# Fitting a nanobody to the helices of Cmr5

How do you grip a surface that is greasy and charged at once? Our target is the CRISPR type III-B protein Cmr5 from Campylobacterales, and its helices set hydrophobic side chains right beside acidic and basic ones. A binder has to cover the grease while compensating any charge it takes out of water.

Here is the target: MSKARIEKYIPEAIKVLNASFSDGIIPKAYNGYISSFGASIVQSGLKPTLALFENKNAQTKEDKSYLSKLILKILPNTQGESLLYYVLENQAKEELLKEEIIDIAIALKLSIRTFKLKD

And here is our starting nanobody: EVQLVESGGGLVQAGGSLRLFCAASGFTVSDYLIAWLRQAPGKRREWVALILTEGETFYAKSVKDRFTISRDNAKNTVSLQMNSLKPEDTAIYFCAKFHIGGDNPNLSWGQGTQVTVSS

Structure prediction before any mutation:
Amino acid sequence: MSKARIEKYIPEAIKVLNASFSDGIIPKAYNGYISSFGASIVQSGLKPTLALFENKNAQTKEDKSYLSKLILKILPNTQGESLLYYVLENQAKEELLKEEIIDIAIALKLSIRTFKLKD
Amino acid sequence: EVQLVESGGGLVQAGGSLRLFCAASGFTVSDYLIAWLRQAPGKRREWVALILTEGETFYAKSVKDRFTISRDNAKNTVSLQMNSLKPEDTAIYFCAKFHIGGDNPNLSWGQGTQVTVSS
């Protein structure tokens, strides 16, 4: 985990959050989702975590798959709607992507605190 | 004791200028990413400007080319020069410190300073 790398992601994380939540209010549940996302990667690995979060049948208060979409928008030089698919297309660098995605999640956790949260 | 104290707010006519200051105690401002945020009544909290530890700066689109964030390491302050002020810039302005390292990444911010721009 690189402090300098996380710092560099914060401007883009703020930009993406501002664009993605046009009323500027972010559901408070995303604090918990970001934390559980990071813990799940450590415990279960990157691909299983993305499959879990992109599961459209989950009964959660807020859409967990939106978190992985935010991360994809923050990753440099990426396109598409699925972070899982991006990882599957780039398996040769999966360990580097794992580290980068964790750093982006930390940057998101910090950046979300600059917005108003709703219950 | 770690503190951030904002000052320099006030009433100004549209088209005018103000300079806000963020005085830090208990830490060195150049060791942290520092942000200016603002919040108007009934509106979202939004980021305004960022300065990274290495000195790179970023601005929200709504204030770019009108606002300048800068850091004075000798005085241990960060400032926000606000030019060409508009009524929509009316808000409480906060400075915030990003704590990126350690076990619990978080933000600290002060009580804010009111800026009121009359038309």

However plausible they look, all the structures and binding effects here are computed, not measured. Numbering runs sequentially along each chain rather than by an antibody scheme, and each mutant is built on the best design so far.

## Mutant 1: L107I

Under L107I, in CDR3, the interface is predicted to become stronger. Leucine rests against target R113, while isoleucine also reaches target L110, so branching nearer the backbone may suit this helix. Elsewhere, binder W47 and W109 pick up target K15 and T114, and binder P105 leaves target I106. We keep the replacement.

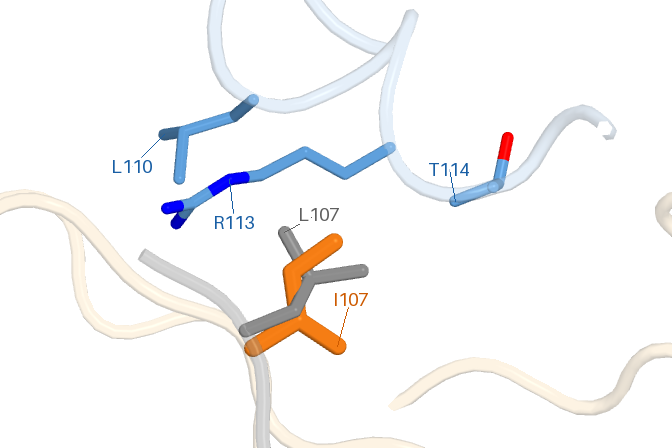
L107I beside target L110, R113 and T114, with the old side chain gray, the new one orange and target residues blue. Throughout, dashed lines are the polar contacts of just the one model drawn; the description keeps to bonds found in a majority of the models.

## Mutant 2: G102R

The G102R variant, also in CDR3, is expected to engage the target more strongly than the best design so far. Glycine has no steady partner. Arginine forms salt bridges with target E99 and D103, hydrogen-bonds to target S2 and the E99 backbone, and lies against target I102 and I106. Those gains apparently outweigh the like charge of nearby target R5. The arginine stays.

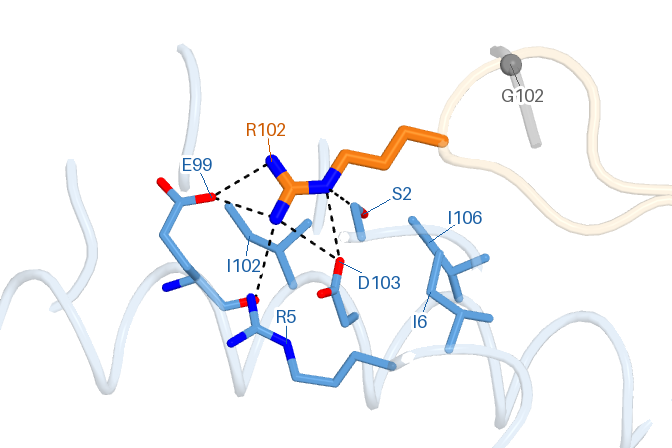
G102R near target S2, R5, E99 and D103, with the old binder laid onto the new pose.

## Mutant 3: R102L

Against the target, R102L is predicted to perform far worse than the best design so far. Leucine gives up all of arginine's contacts and only grazes target M1. A shorter, uncharged side chain presumably has little to offer an acidic patch, so we retain arginine.

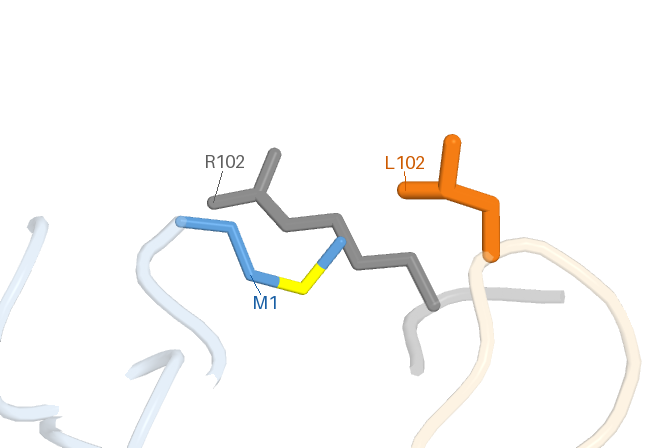
R102L near target M1, with the old binder laid onto the new pose.

## Mutant 4: F98Q and N106L

With F98Q and N106L in CDR3, the modelled interface becomes far weaker. Binder F98 normally covers target I10, L110 and T114, and binder N106 hydrogen-bonds to target R113. We have traded a hydrophobic ring for an amide, and an amide for a hydrocarbon. Either could hurt, but the mutant cannot be placed reliably, so contacts cannot tell us which. Both are dropped.

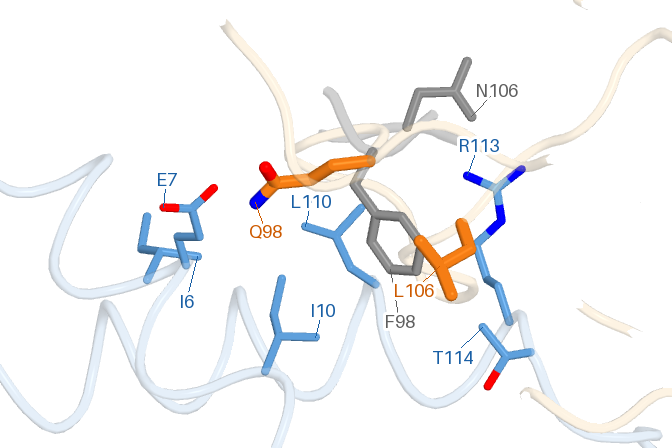
F98Q and N106L laid onto the earlier design's pose, near target I10, L110, R113 and T114.

## Mutant 5: T53S and F98L

The variant combining T53S in CDR2 with F98L is computed to engage less strongly than the best design so far. Serine preserves threonine's hydrogen bonds to target E7 but loses its packing there. Leucine holds target I10 and lets go of L110 and T114. Reduced coverage is a plausible cause, though neither replacement is tested alone. We set this mutant aside.

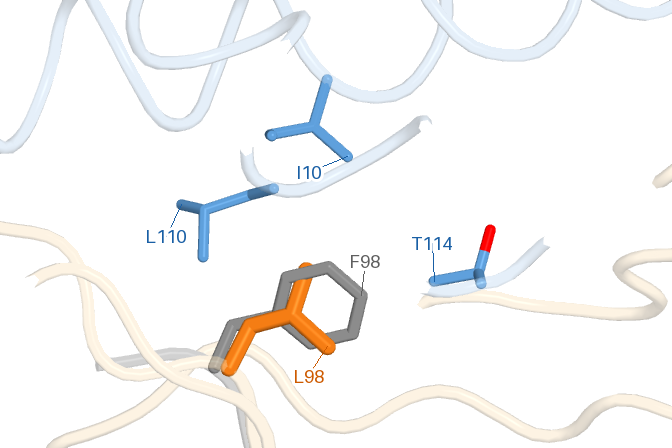
F98L beside target I10, L110 and T114.

## Mutant 6: L52N and R102S

With L52N and R102S, predicted performance falls far below the best design so far. Binder L52, in CDR2, had leaned on target E7, and serine cannot reproduce arginine's salt bridges to target E99 and D103. No trustworthy binding geometry emerges, so those losses are only suspects. Neither replacement survives.

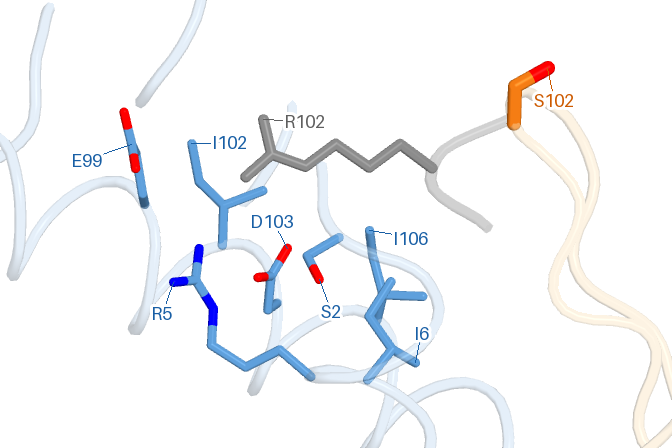
R102S near target E99, I102, D103 and I106.

## Mutant 7: T53S and I100T

Under T53S and I100T, we get a stronger predicted interface. Serine again keeps the hydrogen bonds to target E7. In CDR3, isoleucine had touched target K3, I6, E7 and I10; threonine contacts I6, E7 and L110 and hydrogen-bonds to the K3 backbone. Binder L33 also gains a backbone hydrogen bond to target E7. The added polar contacts may explain the gain, but the credit belongs to the pair, and both go forward.

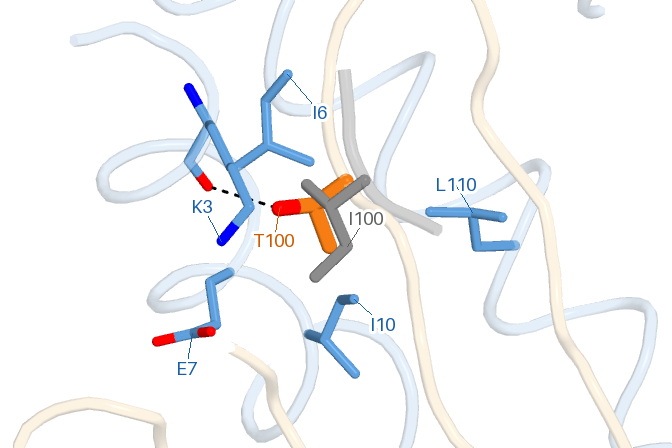
I100T among target K3, I6, E7, I10 and L110.

## Mutant 8: L33K and L50Y

The L33K and L50Y variant is expected to engage far less strongly than the best design so far. Binder L33, in CDR1, had fitted against target E7 and I10, and binder L50, in CDR2, against target P11. Burying a charge or crowding in a ring could be costly, though without a dependable structure that is conjecture. Both leucines stay.

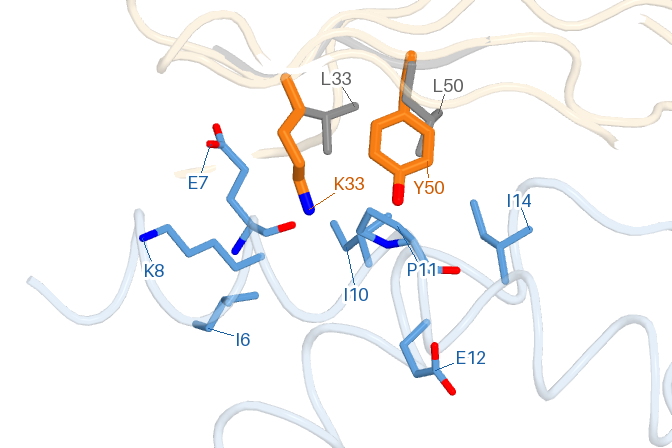
L33K and L50Y laid onto the earlier design's pose, near target E7, I10, P11 and I14.

## Mutant 9: L33F and I107M

In the predictions, L33F with I107M performs far worse than the best design so far. The original branched side chains meet target E7 and I10, and target L110 and R113, respectively. Both replacements are still hydrophobic, which hints that shape matters, but the mutant's placement is too uncertain to show a clash. We discard it.

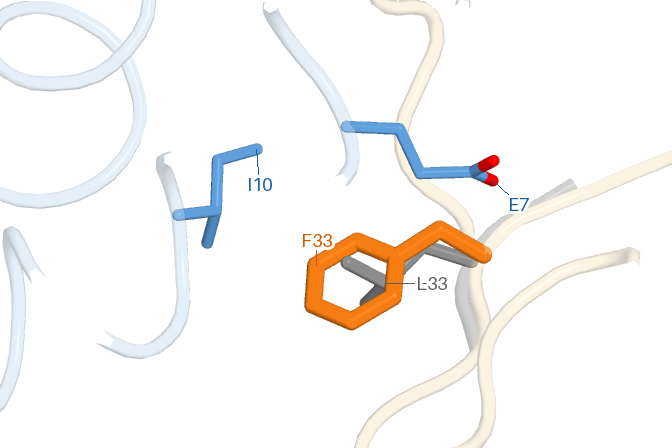
L33F beside target E7 and I10.

## Mutant 10: F58H and I107V

Under F58H and I107V, the computed interface becomes neither stronger nor weaker. In CDR2, histidine sits against target P11 as phenylalanine does, while valine retains isoleucine's contacts with target L110 and R113. A ring for a ring and a branch for a branch seem tolerable together, but we adopt neither here.

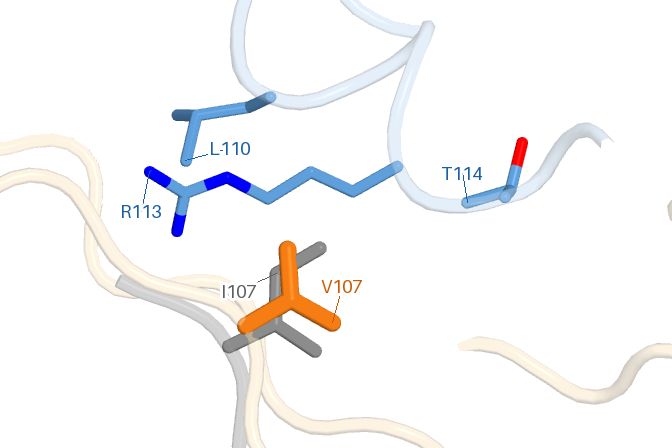
I107V beside target L110, R113 and T114.

## Mutant 11: L50S and R102K

The L50S and R102K variant is predicted to engage about as strongly as the best design so far. Serine only brushes target P11, where leucine had packed. Lysine keeps the salt bridge to target D103 but loses target E99. Binder W47 gains target P11, while binder T100 and I107 shed some contacts. The retained positive charge may help, though the contacts do not fully explain the tie. Our design is unchanged.

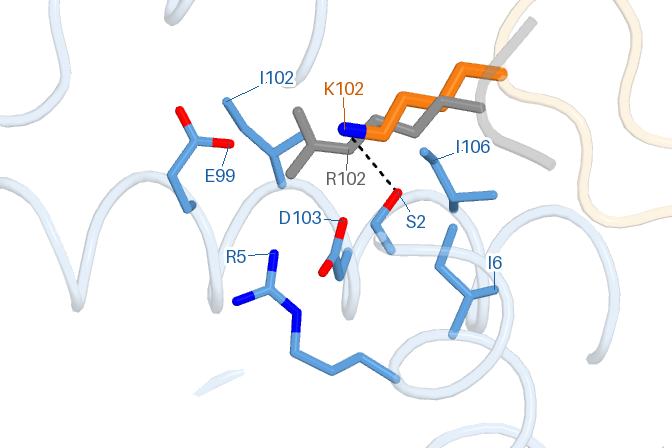
R102K near target S2, E99, D103 and I106.

## Mutant 12: S53N and I107Q

Against the target, S53N with I107Q is expected to fare far worse than the best design so far. Asparagine may be too large to copy serine's hydrogen bonding to target E7, and glutamine puts a polar group where isoleucine met target L110 and R113. There is no reliable complex to check either idea against. We drop both.

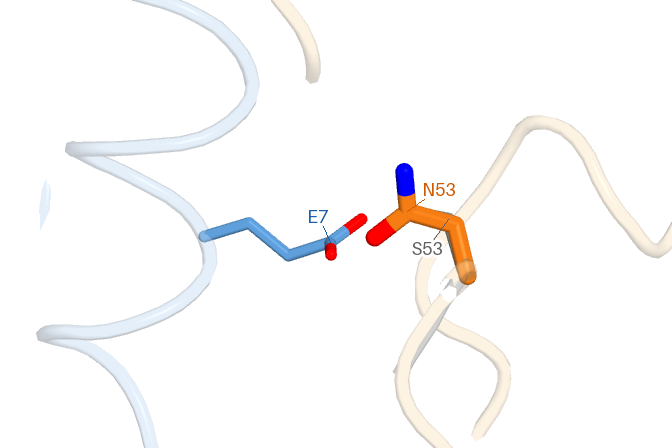
S53N near target E7, with the variant laid onto the earlier design's pose.

## Mutant 13: R102H

With R102H, the predicted interface weakens. Histidine hydrogen-bonds to target D103 and touches target I106, but arginine's salt bridges are gone. Binder R44 also loses its hydrogen bond to target N18. Shorter and mostly neutral, histidine probably serves this acidic patch less well, so arginine remains.

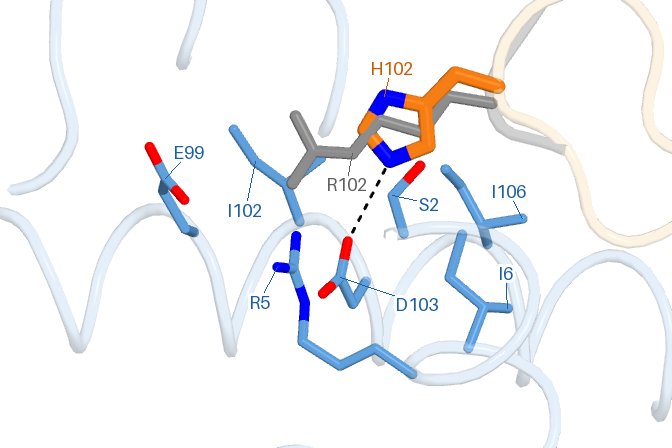
R102H near target E99, D103 and I106.

## Mutant 14: F58H and G101T

The F58H and G101T variant is modelled as engaging more strongly than the best design so far. Histidine maintains the ring contact with target P11. In CDR3, threonine settles against target K3, which glycine hardly reaches, although binder R102 stops packing against target S2. The extra surface on K3 is a tempting explanation, but G101T is never tested alone. We carry both forward.

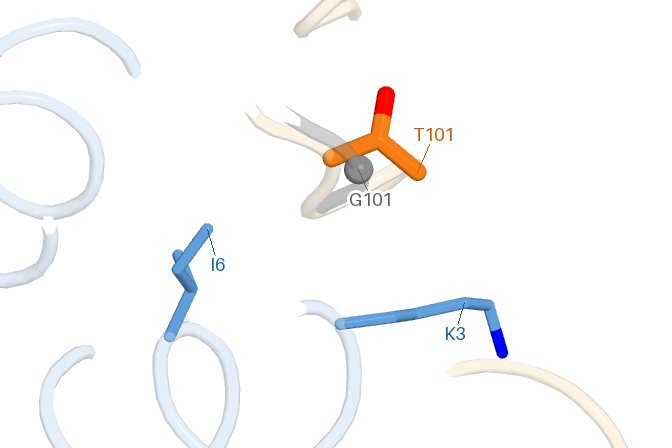
G101T beside target K3 and I6.

## Mutant 15: P105I and N106D

With P105I and N106D in CDR3, the binder is predicted to perform worse than the best design so far. Isoleucine keeps proline's contacts with target I106 and L110, and aspartate turns the hydrogen bond to target R113 into a salt bridge. So the contacts do not explain the decline. Perhaps the loop misses proline's rigidity, or the new charge is costly to take out of water. Neither is kept.

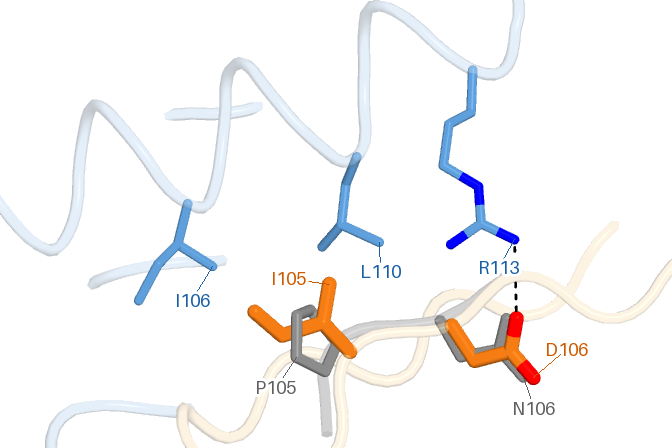
P105I and N106D beside target I106, L110 and R113.

## Mutant 16: L33W and E54L

Under L33W and E54L, the interface is expected to become far weaker. Tryptophan may crowd leucine's place against target E7 and I10, and replacing binder E54, in CDR2, removes the charge that pairs with target K8. The mutant finds no convincing placement, so these remain inferences. We leave both behind.

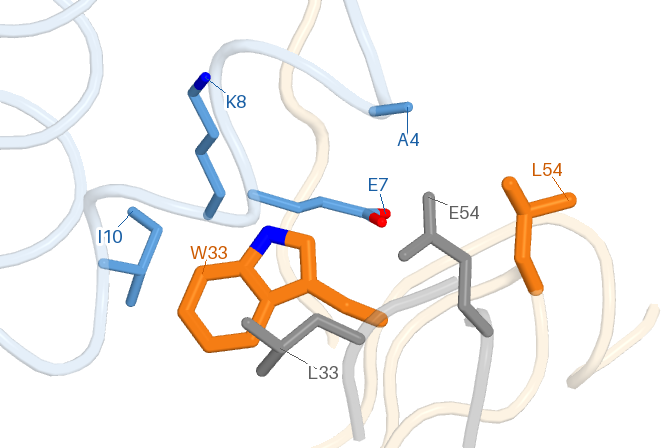
L33W and E54L near target A4, E7, K8 and I10.

## What this target wants

The best design overall carries T53S, F58H, I100T, G101T, G102R and L107I, and is predicted to bind far better than the start.

Here is its sequence: EVQLVESGGGLVQAGGSLRLFCAASGFTVSDYLIAWLRQAPGKRREWVALILSEGETHYAKSVKDRFTISRDNAKNTVSLQMNSLKPEDTAIYFCAKFHTTRDNPNISWGQGTQVTVSS

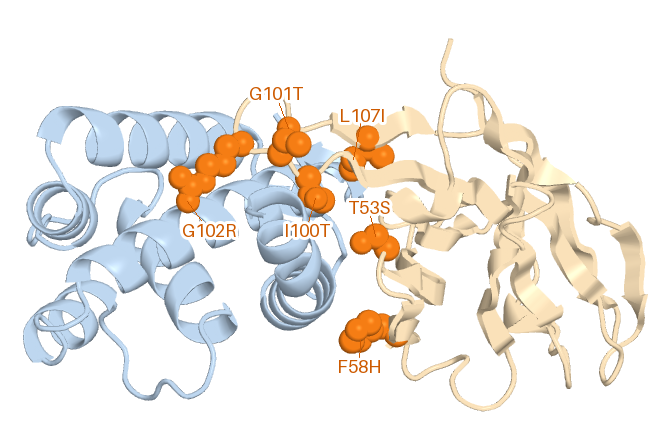
The whole final complex, with the target pale blue, the binder pale orange and side chains that differ from the start as orange spheres.

So what do the predictions favor? First, hydrophobic cover for target I10, L110 and T114, supplied by binder L33, F98, P105 and a compact, branched residue at 107. Second, a long, positive side chain at binder 102, facing target E99 and D103. Arginine is well supported, and lysine holds level in a paired mutant.

Around these, they favor small hydroxyl-bearing side chains at binder 53, 100 and 101, along target K3 and E7, and a ring at binder 58 over target P11, although that evidence comes from pairs. Binder E54 and N106 supply polar partners for target K8 and R113.

They argue against a short or neutral side chain at binder 102. More tentatively, since these replacements come in pairs, they disfavor bulk or charge at binder 33, losing the ring at 98, and long, flexible side chains at 107.